The target was Contact site A protein (IPT/TIG domain) from Dictyostelium discoideum.

Target sequence: PTITAVSNGKFGVPTYITITGTGFTGTPVVTIGGQTCDPVIVANTASLQCQFSAQLAPGNSNFDVIVKVGGVPSTGGNGLFKYT

Starting nanobody sequence: QVQLQESGGGLVQAGGSLRLSCAASGTIDSIRVSGWYRQAPGKERELVASIYSGGVTFYADSVKGRFTISRDNAKNTVYLQMNSLKPEDTAVYYCAVSDKGKKPRYGGFAYWGQGTQVTVSS

Modelled complex:
Amino acid sequence: PTITAVSNGKFGVPTYITITGTGFTGTPVVTIGGQTCDPVIVANTASLQCQFSAQLAPGNSNFDVIVKVGGVPSTGGNGLFKYT
Amino acid sequence: QVQLQESGGGLVQAGGSLRLSCAASGTIDSIRVSGWYRQAPGKERELVASIYSGGVTFYADSVKGRFTISRDNAKNTVYLQMNSLKPEDTAVYYCAVSDKGKKPRYGGFAYWGQGTQVTVSS
Repeated sequence: PTITAVSNGKFGVPTYITITGTGFTGTPVVTIGGQTCDPVIVANTASLQCQFSAQLAPGNSNFDVIVKVGGVPSTGGNGLFKYT
Repeated sequence: QVQLQESGGGLVQAGGSLRLSCAASGTIDSIRVSGWYRQAPGKERELVASIYSGGVTFYADSVKGRFTISRDNAKNTVYLQMNSLKPEDTAVYYCAVSDKGKKPRYGGFAYWGQGTQVTVSS
């Protein structure tokens, strides 16, 4: 799978994330900055949603996003998540 | 066991409105998200709208501004208000509900309804 866009988060509260890309099939697993984003809801093969309830350290403004499909990690998601 | 029953589908002229309902029977441990999907002939099933337990909603671009998802927790029922309907909205509409304690099937949802037909004539 690939990632082309990730919506921004808001520090201090759980955030609902939309991820745009390709190859979103089955039941993907999503992590942001190494922390799980769940539940994951597949809208179609190019779009998914998940709830990110973890809080990452705010001093780092950009975090890596990984979508795994069938154990295969995505490309393109490096540094795409930030707080606003 | 949980069963989902859709209602409110039917035939409507373009520009018209329909309200779909999806009532859940049985016991659900913890609902985190409810959604409506649709599938037109020859096309893949696609998410139309979703609503999380905290009330946040998401919509497909093709229906944003025209469709509204809502949930009545007391009745354990999810709704889809469909306004300004177009012929391209013609599809079978399926409701889906998550359950924290159950393995998801398609799209992250544990339970699926049998579908209700919506036909929009020009």

Every structure and every effect on binding reported here came from computation rather than experiment.

The first candidate carried R32Y in the binder's CDR1 (residues are numbered sequentially along each chain). R32 formed a salt bridge with target D38, hydrogen-bonded to its backbone and rested against target P39. Per the model, the mutation probably impaired recognition of the target. No reliable binding geometry emerged, plausibly because a neutral tyrosine could not replace the charge pairing.

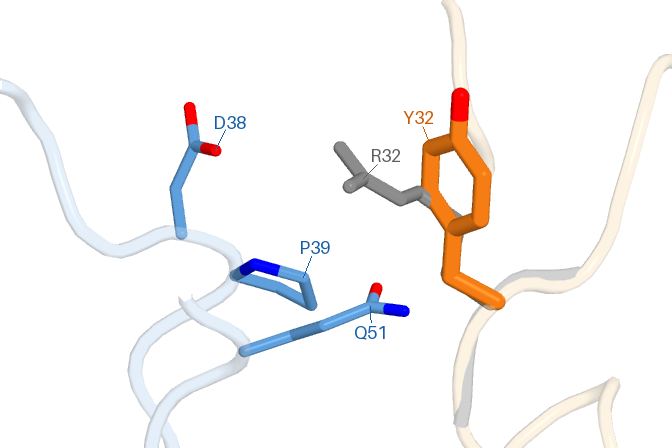
R32Y near target D38, P39 and Q51, with the old side chain in gray, the new one in orange and target residues in blue. These views use one predicted model apiece and draw its polar contacts as dashes; the text goes by what most predictions agree on, which may be fewer bonds.

The next candidate combined R32W, V56M and G107I. Besides the arginine paired with target D38, this replaced a CDR2 valine lying against target Y16 and a CDR3 glycine whose backbone hydrogen-bonded to that of target V42. Set against the running best, its predicted binding was far inferior. The complex could not be modelled with confidence. Loss of the salt bridge may have contributed, but the three effects were inseparable.

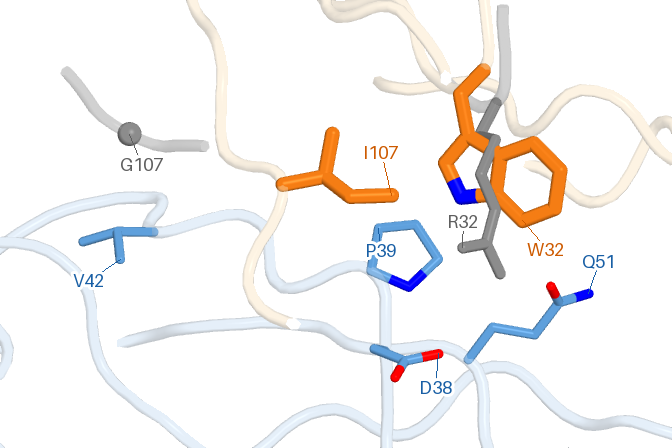
R32W and G107I, shown with target D38, P39, V42 and Q51.

F58Y, G107R and G108L were then tried together. F58 in CDR2 lay against target Y16 and Q49, G107 made the backbone bond to target V42, and G108 grazed target V40 and I41. Relative to the running best, the modelled interaction became much weaker. The new residues had no dependable placement, so crowding by two large side chains in place of adjacent glycines remained only a possible cause.

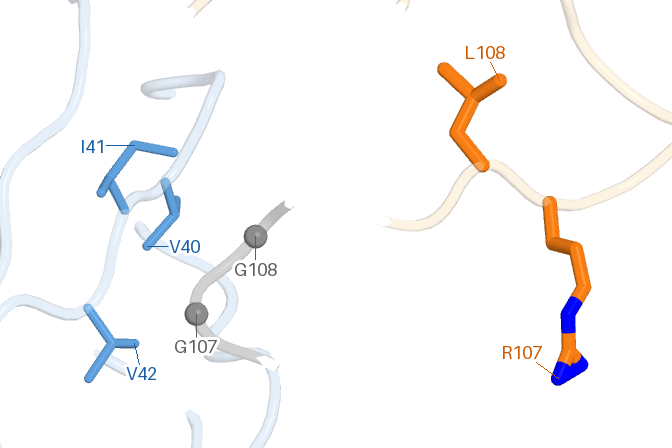
G107R and G108L laid onto the earlier design's pose, beside target V40, I41 and V42.

Another candidate joined S50N, G54V and F109I. In CDR2, S50 hydrogen-bonded to target Q49 and G54 had no consistent partner, while F109 in CDR3 leaned on target I41. With these mutations, predicted binding weakened sharply. The binder's position was left uncertain. A disturbed hydrogen bond, a less flexible loop or poorer cover of I41 could each have been responsible.

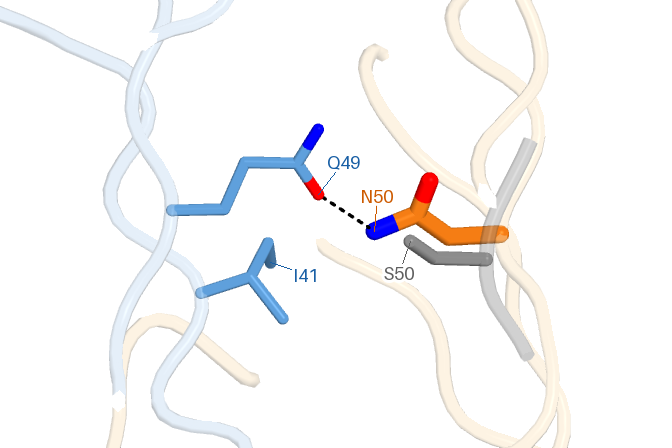
S50N, shown with target I41 and Q49.

G107A added only a methyl group to the CDR3 residue bonded to the backbone of target V42. Computed affinity increased relative to the running best, and the mutation was carried forward. A107 kept that bond and gained another to the backbone of G26, in a target loop. Since both involved main-chain atoms, alanine may have helped by favoring a suitable CDR3 conformation.

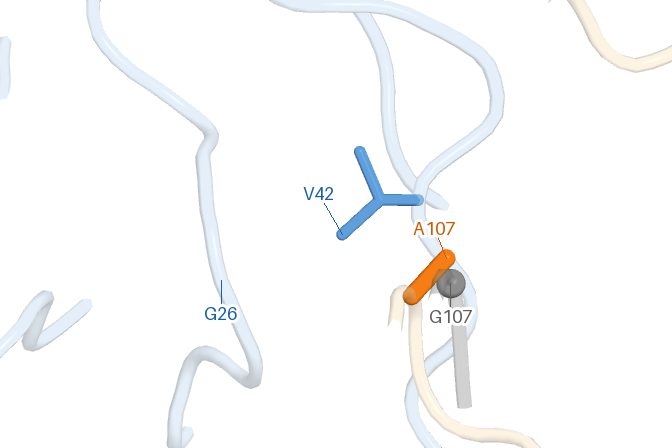
G107A, shown with target G26 and V42.

On this background came S50K, F58Y and Y106R. Binder S50 and F58 both met target Q49, F58 also met Y16, and Y106 in CDR3 only brushed target T27. It would seem from the prediction that the combination left affinity far lower. No trustworthy arrangement of the complex resulted. A long, charged lysine may have fitted poorly where serine had sat, although no mutation was isolated.

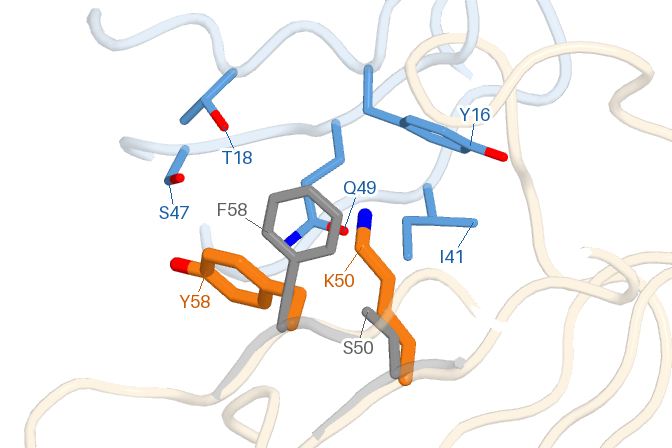
F58Y and S50K laid onto the earlier design's pose, with target Y16, T18, I41, S47 and Q49.

A107Y placed an aromatic ring on the binder residue whose backbone bonded to target G26 and V42. Per the model, it probably left recognition of the target intact, and alanine stayed in the running best. Y107 retained the V42 bond and settled against that residue, but lost the bond to G26. The gain and the loss may have roughly cancelled.

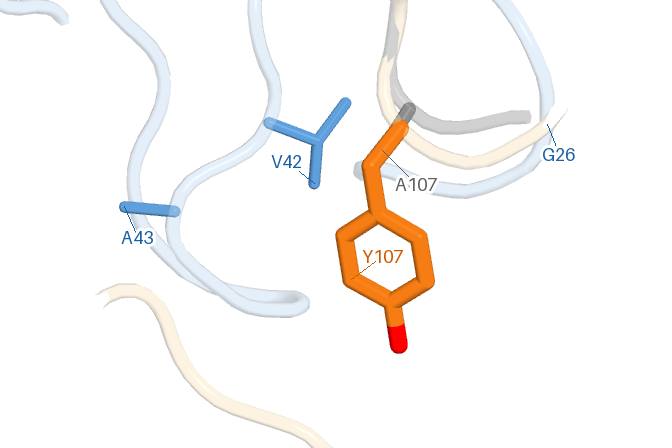
A107Y, shown with target G26, V42 and A43.

R32P replaced the CDR1 arginine that lay across target D38 and P39, holding D38 by a salt bridge and a hydrogen bond. When this candidate was compared with the running best, its computed binding was markedly inferior. Its contacts could not be assigned reliably. Proline offers neither a positive charge nor a hydrogen-bond donor, and it may also have distorted the loop.

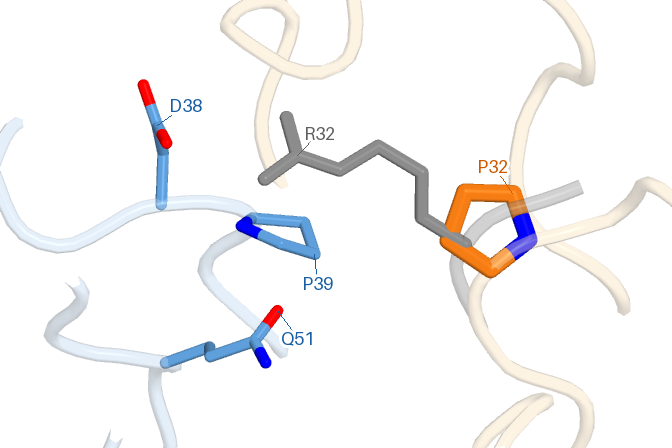
R32P, shown with target D38, P39 and Q51.

The following candidate carried R32F, V33I and P104E. In CDR1, R32 engaged target D38 and P39 and V33 touched target P39 and I41, while P104 in CDR3 rested on target T27. Relative to the running best, the mutations made the predicted interaction far weaker. F32 kept only P39, I33 kept only I41, and E104 found no stable partner. Every site gave up a contact, so the cost may have been shared.

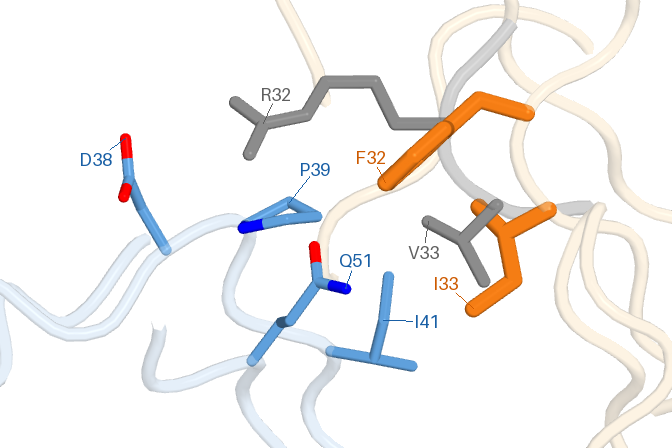
R32F and V33I, shown with target D38, P39, I41 and Q51.

G108L was next examined alone, at a CDR3 glycine in marginal contact with target T27 and V40. With leucine there, modelled binding weakened greatly. No well-defined complex was obtained. The position may have lacked room for a large side chain, or required a backbone shape that glycine adopts most easily.

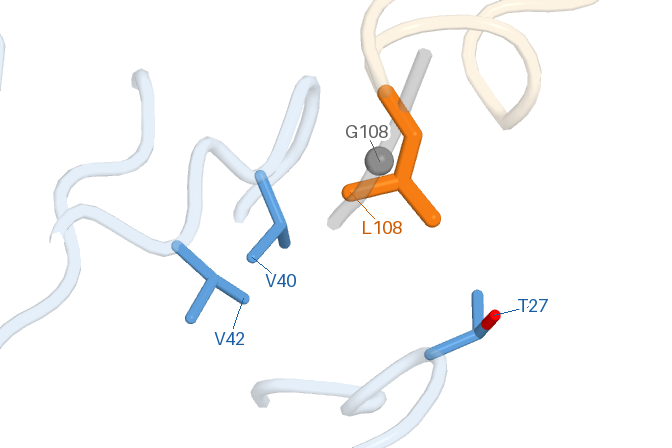
G108L, shown with target T27, V40 and V42.

Y52F removed the hydroxyl from a CDR2 tyrosine that lay against target Y16 and hydrogen-bonded to target Q49. Predicted affinity rose above that of the running best, and F52 was retained. The hydrogen bond disappeared, but the ring now nestled among target Y16, P39, Q49, C50 and Q51. Without a polar group to satisfy, it could presumably sit more closely against these strands.

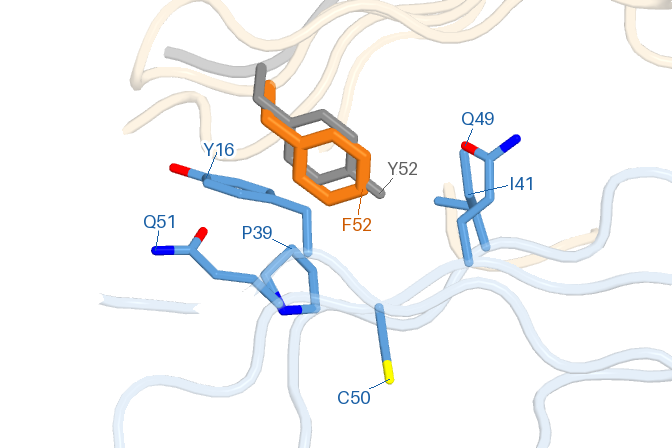
Y52F, shown with target Y16, P39, I41, Q49, C50 and Q51.

P104M altered a CDR3 proline that by then only skimmed target T27. The mutation appeared to leave computed affinity lower. M104 made fuller contact with T27, so the contacts did not explain the result. Proline's rigidity may have been worth more to the loop than the added packing.

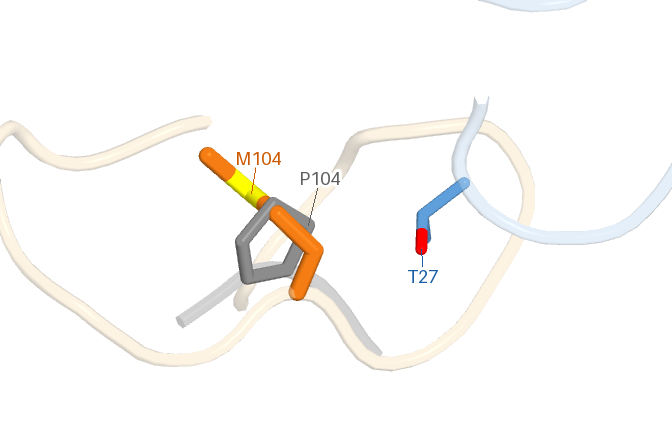
P104M, shown with target T27.

A107S added a hydroxyl to the binder alanine, whose backbone bonded to target V42 but, in the current model, no longer to G26. According to the prediction, it probably impaired recognition of the target. S107 made the same bond, leaving no visible cause. One possibility was that a small polar side chain was poorly suited beside the nonpolar V42.

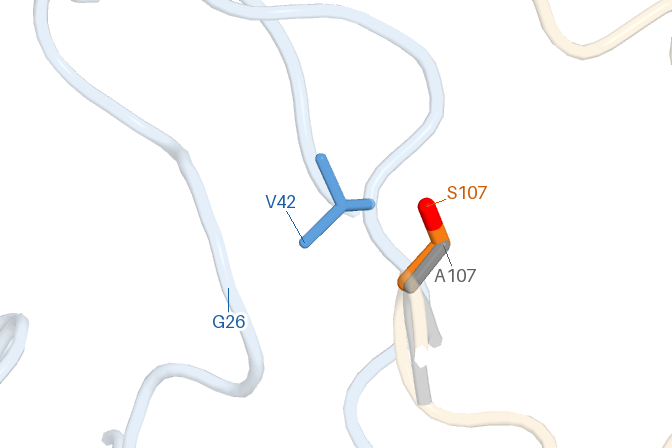
A107S, shown with target G26 and V42.

V56R, Y106E and A107Y were introduced together. Binder V56 lay against target Y16, Y106 had no persistent contact, and A107 held the backbone bond to target V42. Set against the running best, the candidate showed superior predicted binding, and all three mutations were carried forward. R56 still met Y16, E106 lightly touched target G26 and T27, and Y107 packed against V42 while bonding to the backbones of both G26 and V42. Binder F58 also gained contact with target T18. The benefit may have come from a better seating of both loops, and it could not be assigned to one mutation, particularly as A107Y alone had been neutral on an earlier background.

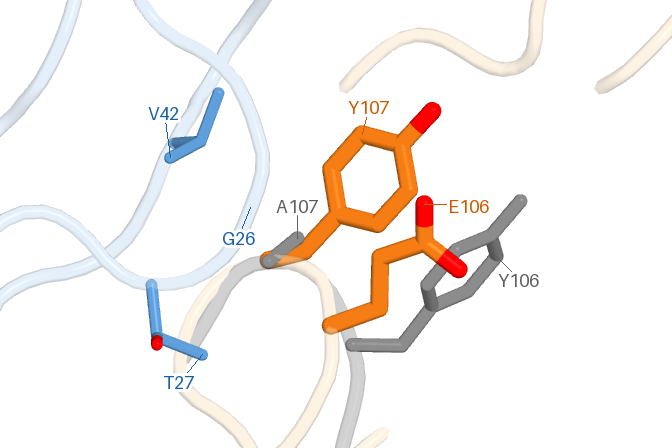
A107Y and Y106E, shown with target G26, T27 and V42.

F58V shortened the CDR2 side chain that now spanned target Y16, T18 and Q49. Relative to the running best, it made the computed interaction much weaker. V58 reached only Q49, and binder F52 lost its contact with target C50. The large ring had probably both covered this strand surface and helped to position the neighboring aromatic residue.

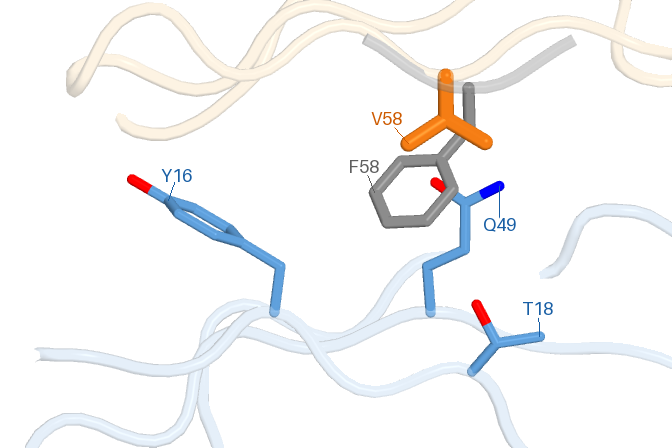
F58V, shown with target Y16, T18 and Q49.

G108W was made at the binder glycine lying just within reach of target G26, T27, V40 and I41. With tryptophan, predicted binding fell steeply. As with leucine, the binder could not be placed with any certainty. The light contacts of G108 therefore seemed to mark a tight passage or a glycine-dependent bend rather than a cavity to be filled.

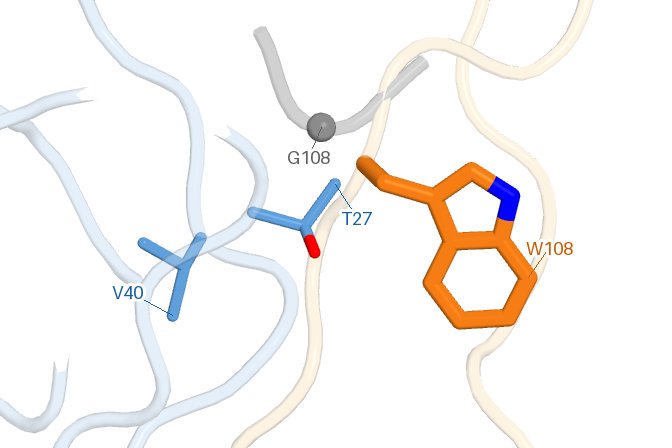
G108W laid onto the earlier design's pose, beside target T27 and V40.

F109G removed the CDR3 ring that rested on target I41. Expected affinity dropped far below that of the running best. No convincing bound structure was found. The mutation probably uncovered a hydrophobic patch around I41, and a second consecutive glycine may also have loosened the loop.

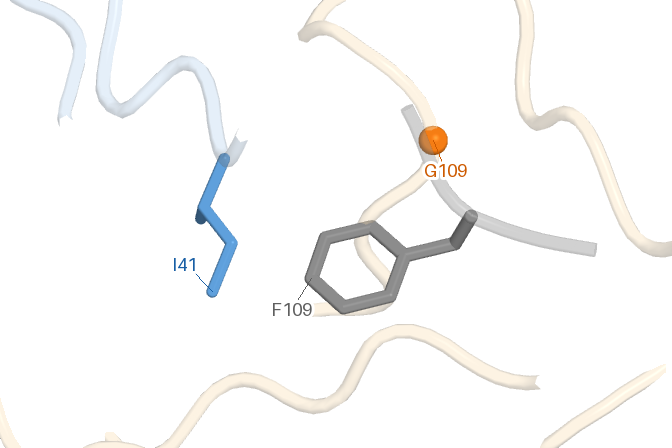
F109G, shown with target I41.

R56K exchanged one long, basic side chain for another at the CDR2 position adjoining target Y16. It would seem that this left predicted affinity about where it was, and arginine was kept. K56 still lay against Y16, although binder F52 lost a contact with target I41 that it made in the running best. Packing at position 56 apparently did not depend on arginine's guanidinium group.

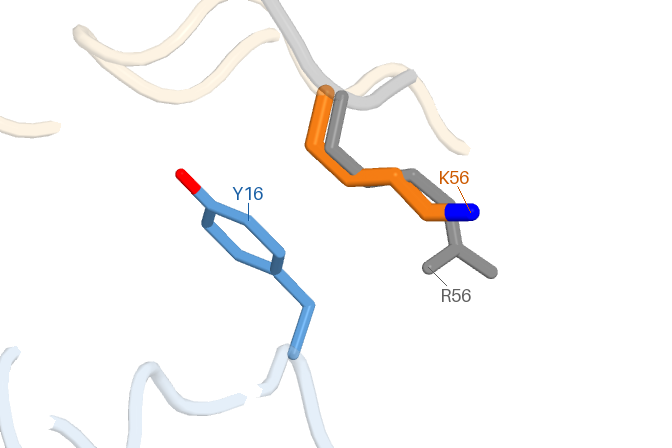
R56K, shown with target Y16.

R32F, now on its own, replaced the binder arginine that paired with target D38 and leaned on P39. Per the model, it probably impaired recognition of the target severely. F32 preserved the P39 contact but not the salt bridge. In addition, binder V33 parted from target P39, and binder F52 from target I41 and C50. These wider losses suggested that the charge pair helped to hold the surrounding interface in place.

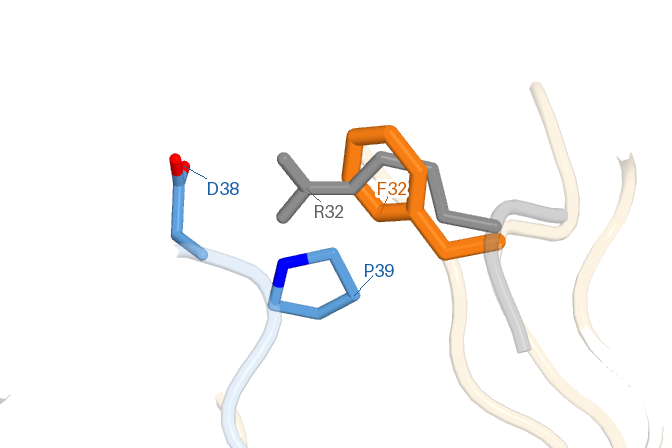
R32F, shown with target D38 and P39.

The best design overall differed from the start by Y52F, V56R, Y106E and G107Y, the last reached by way of alanine. It was predicted to bind far better than the starting nanobody, and its interface was modelled with confidence.

Final sequence: QVQLQESGGGLVQAGGSLRLSCAASGTIDSIRVSGWYRQAPGKERELVASIFSGGRTFYADSVKGRFTISRDNAKNTVYLQMNSLKPEDTAVYYCAVSDKGKKPREYGFAYWGQGTQVTVSS

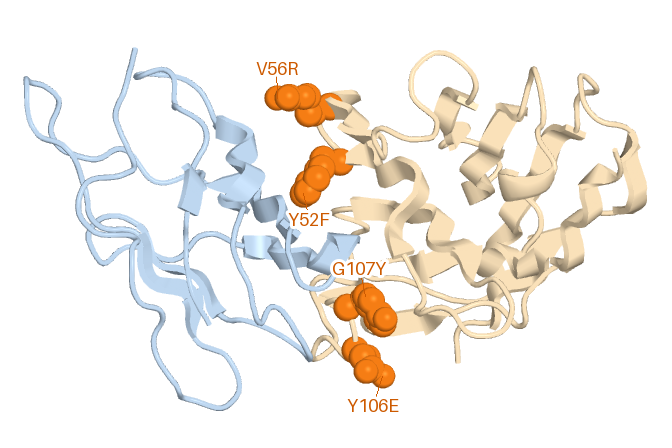
The whole final complex, with the target in pale blue, the binder in pale orange and the side chains that differ from the start as orange spheres.

Taken together, the predictions favored a binder that combined a charge pair, aromatic packing and backbone hydrogen bonds along the target's strands. Arginine was preferred at binder position 32, opposite target D38, where tyrosine, phenylalanine and proline each fared worse. Phenylalanine was preferred over tyrosine at 52, among target Y16, P39, I41 and Q49 to Q51; over valine at 58, across target Y16, T18 and Q49; and over glycine at 109, against target I41. Position 56 accepted either arginine or lysine beside target Y16. At 107, where the backbone bonded to target V42, alanine and tyrosine were both suitable, whereas glycine and serine fell short of alanine.

The modelled interface also included binder V33 against target P39 and I41, S50 bonded to target Q49, and framework residues Y37 and L47 bonded to the backbones of target V42 and A43, respectively, although none was tested individually. The predictions argued against removing the charge at 32, shrinking the side chains at 58 and 109, putting bulk in place of G108, or exchanging P104 for methionine. Those last two residues made little contact with the target, yet the predictions favored keeping both, possibly for the shape they gave to CDR3.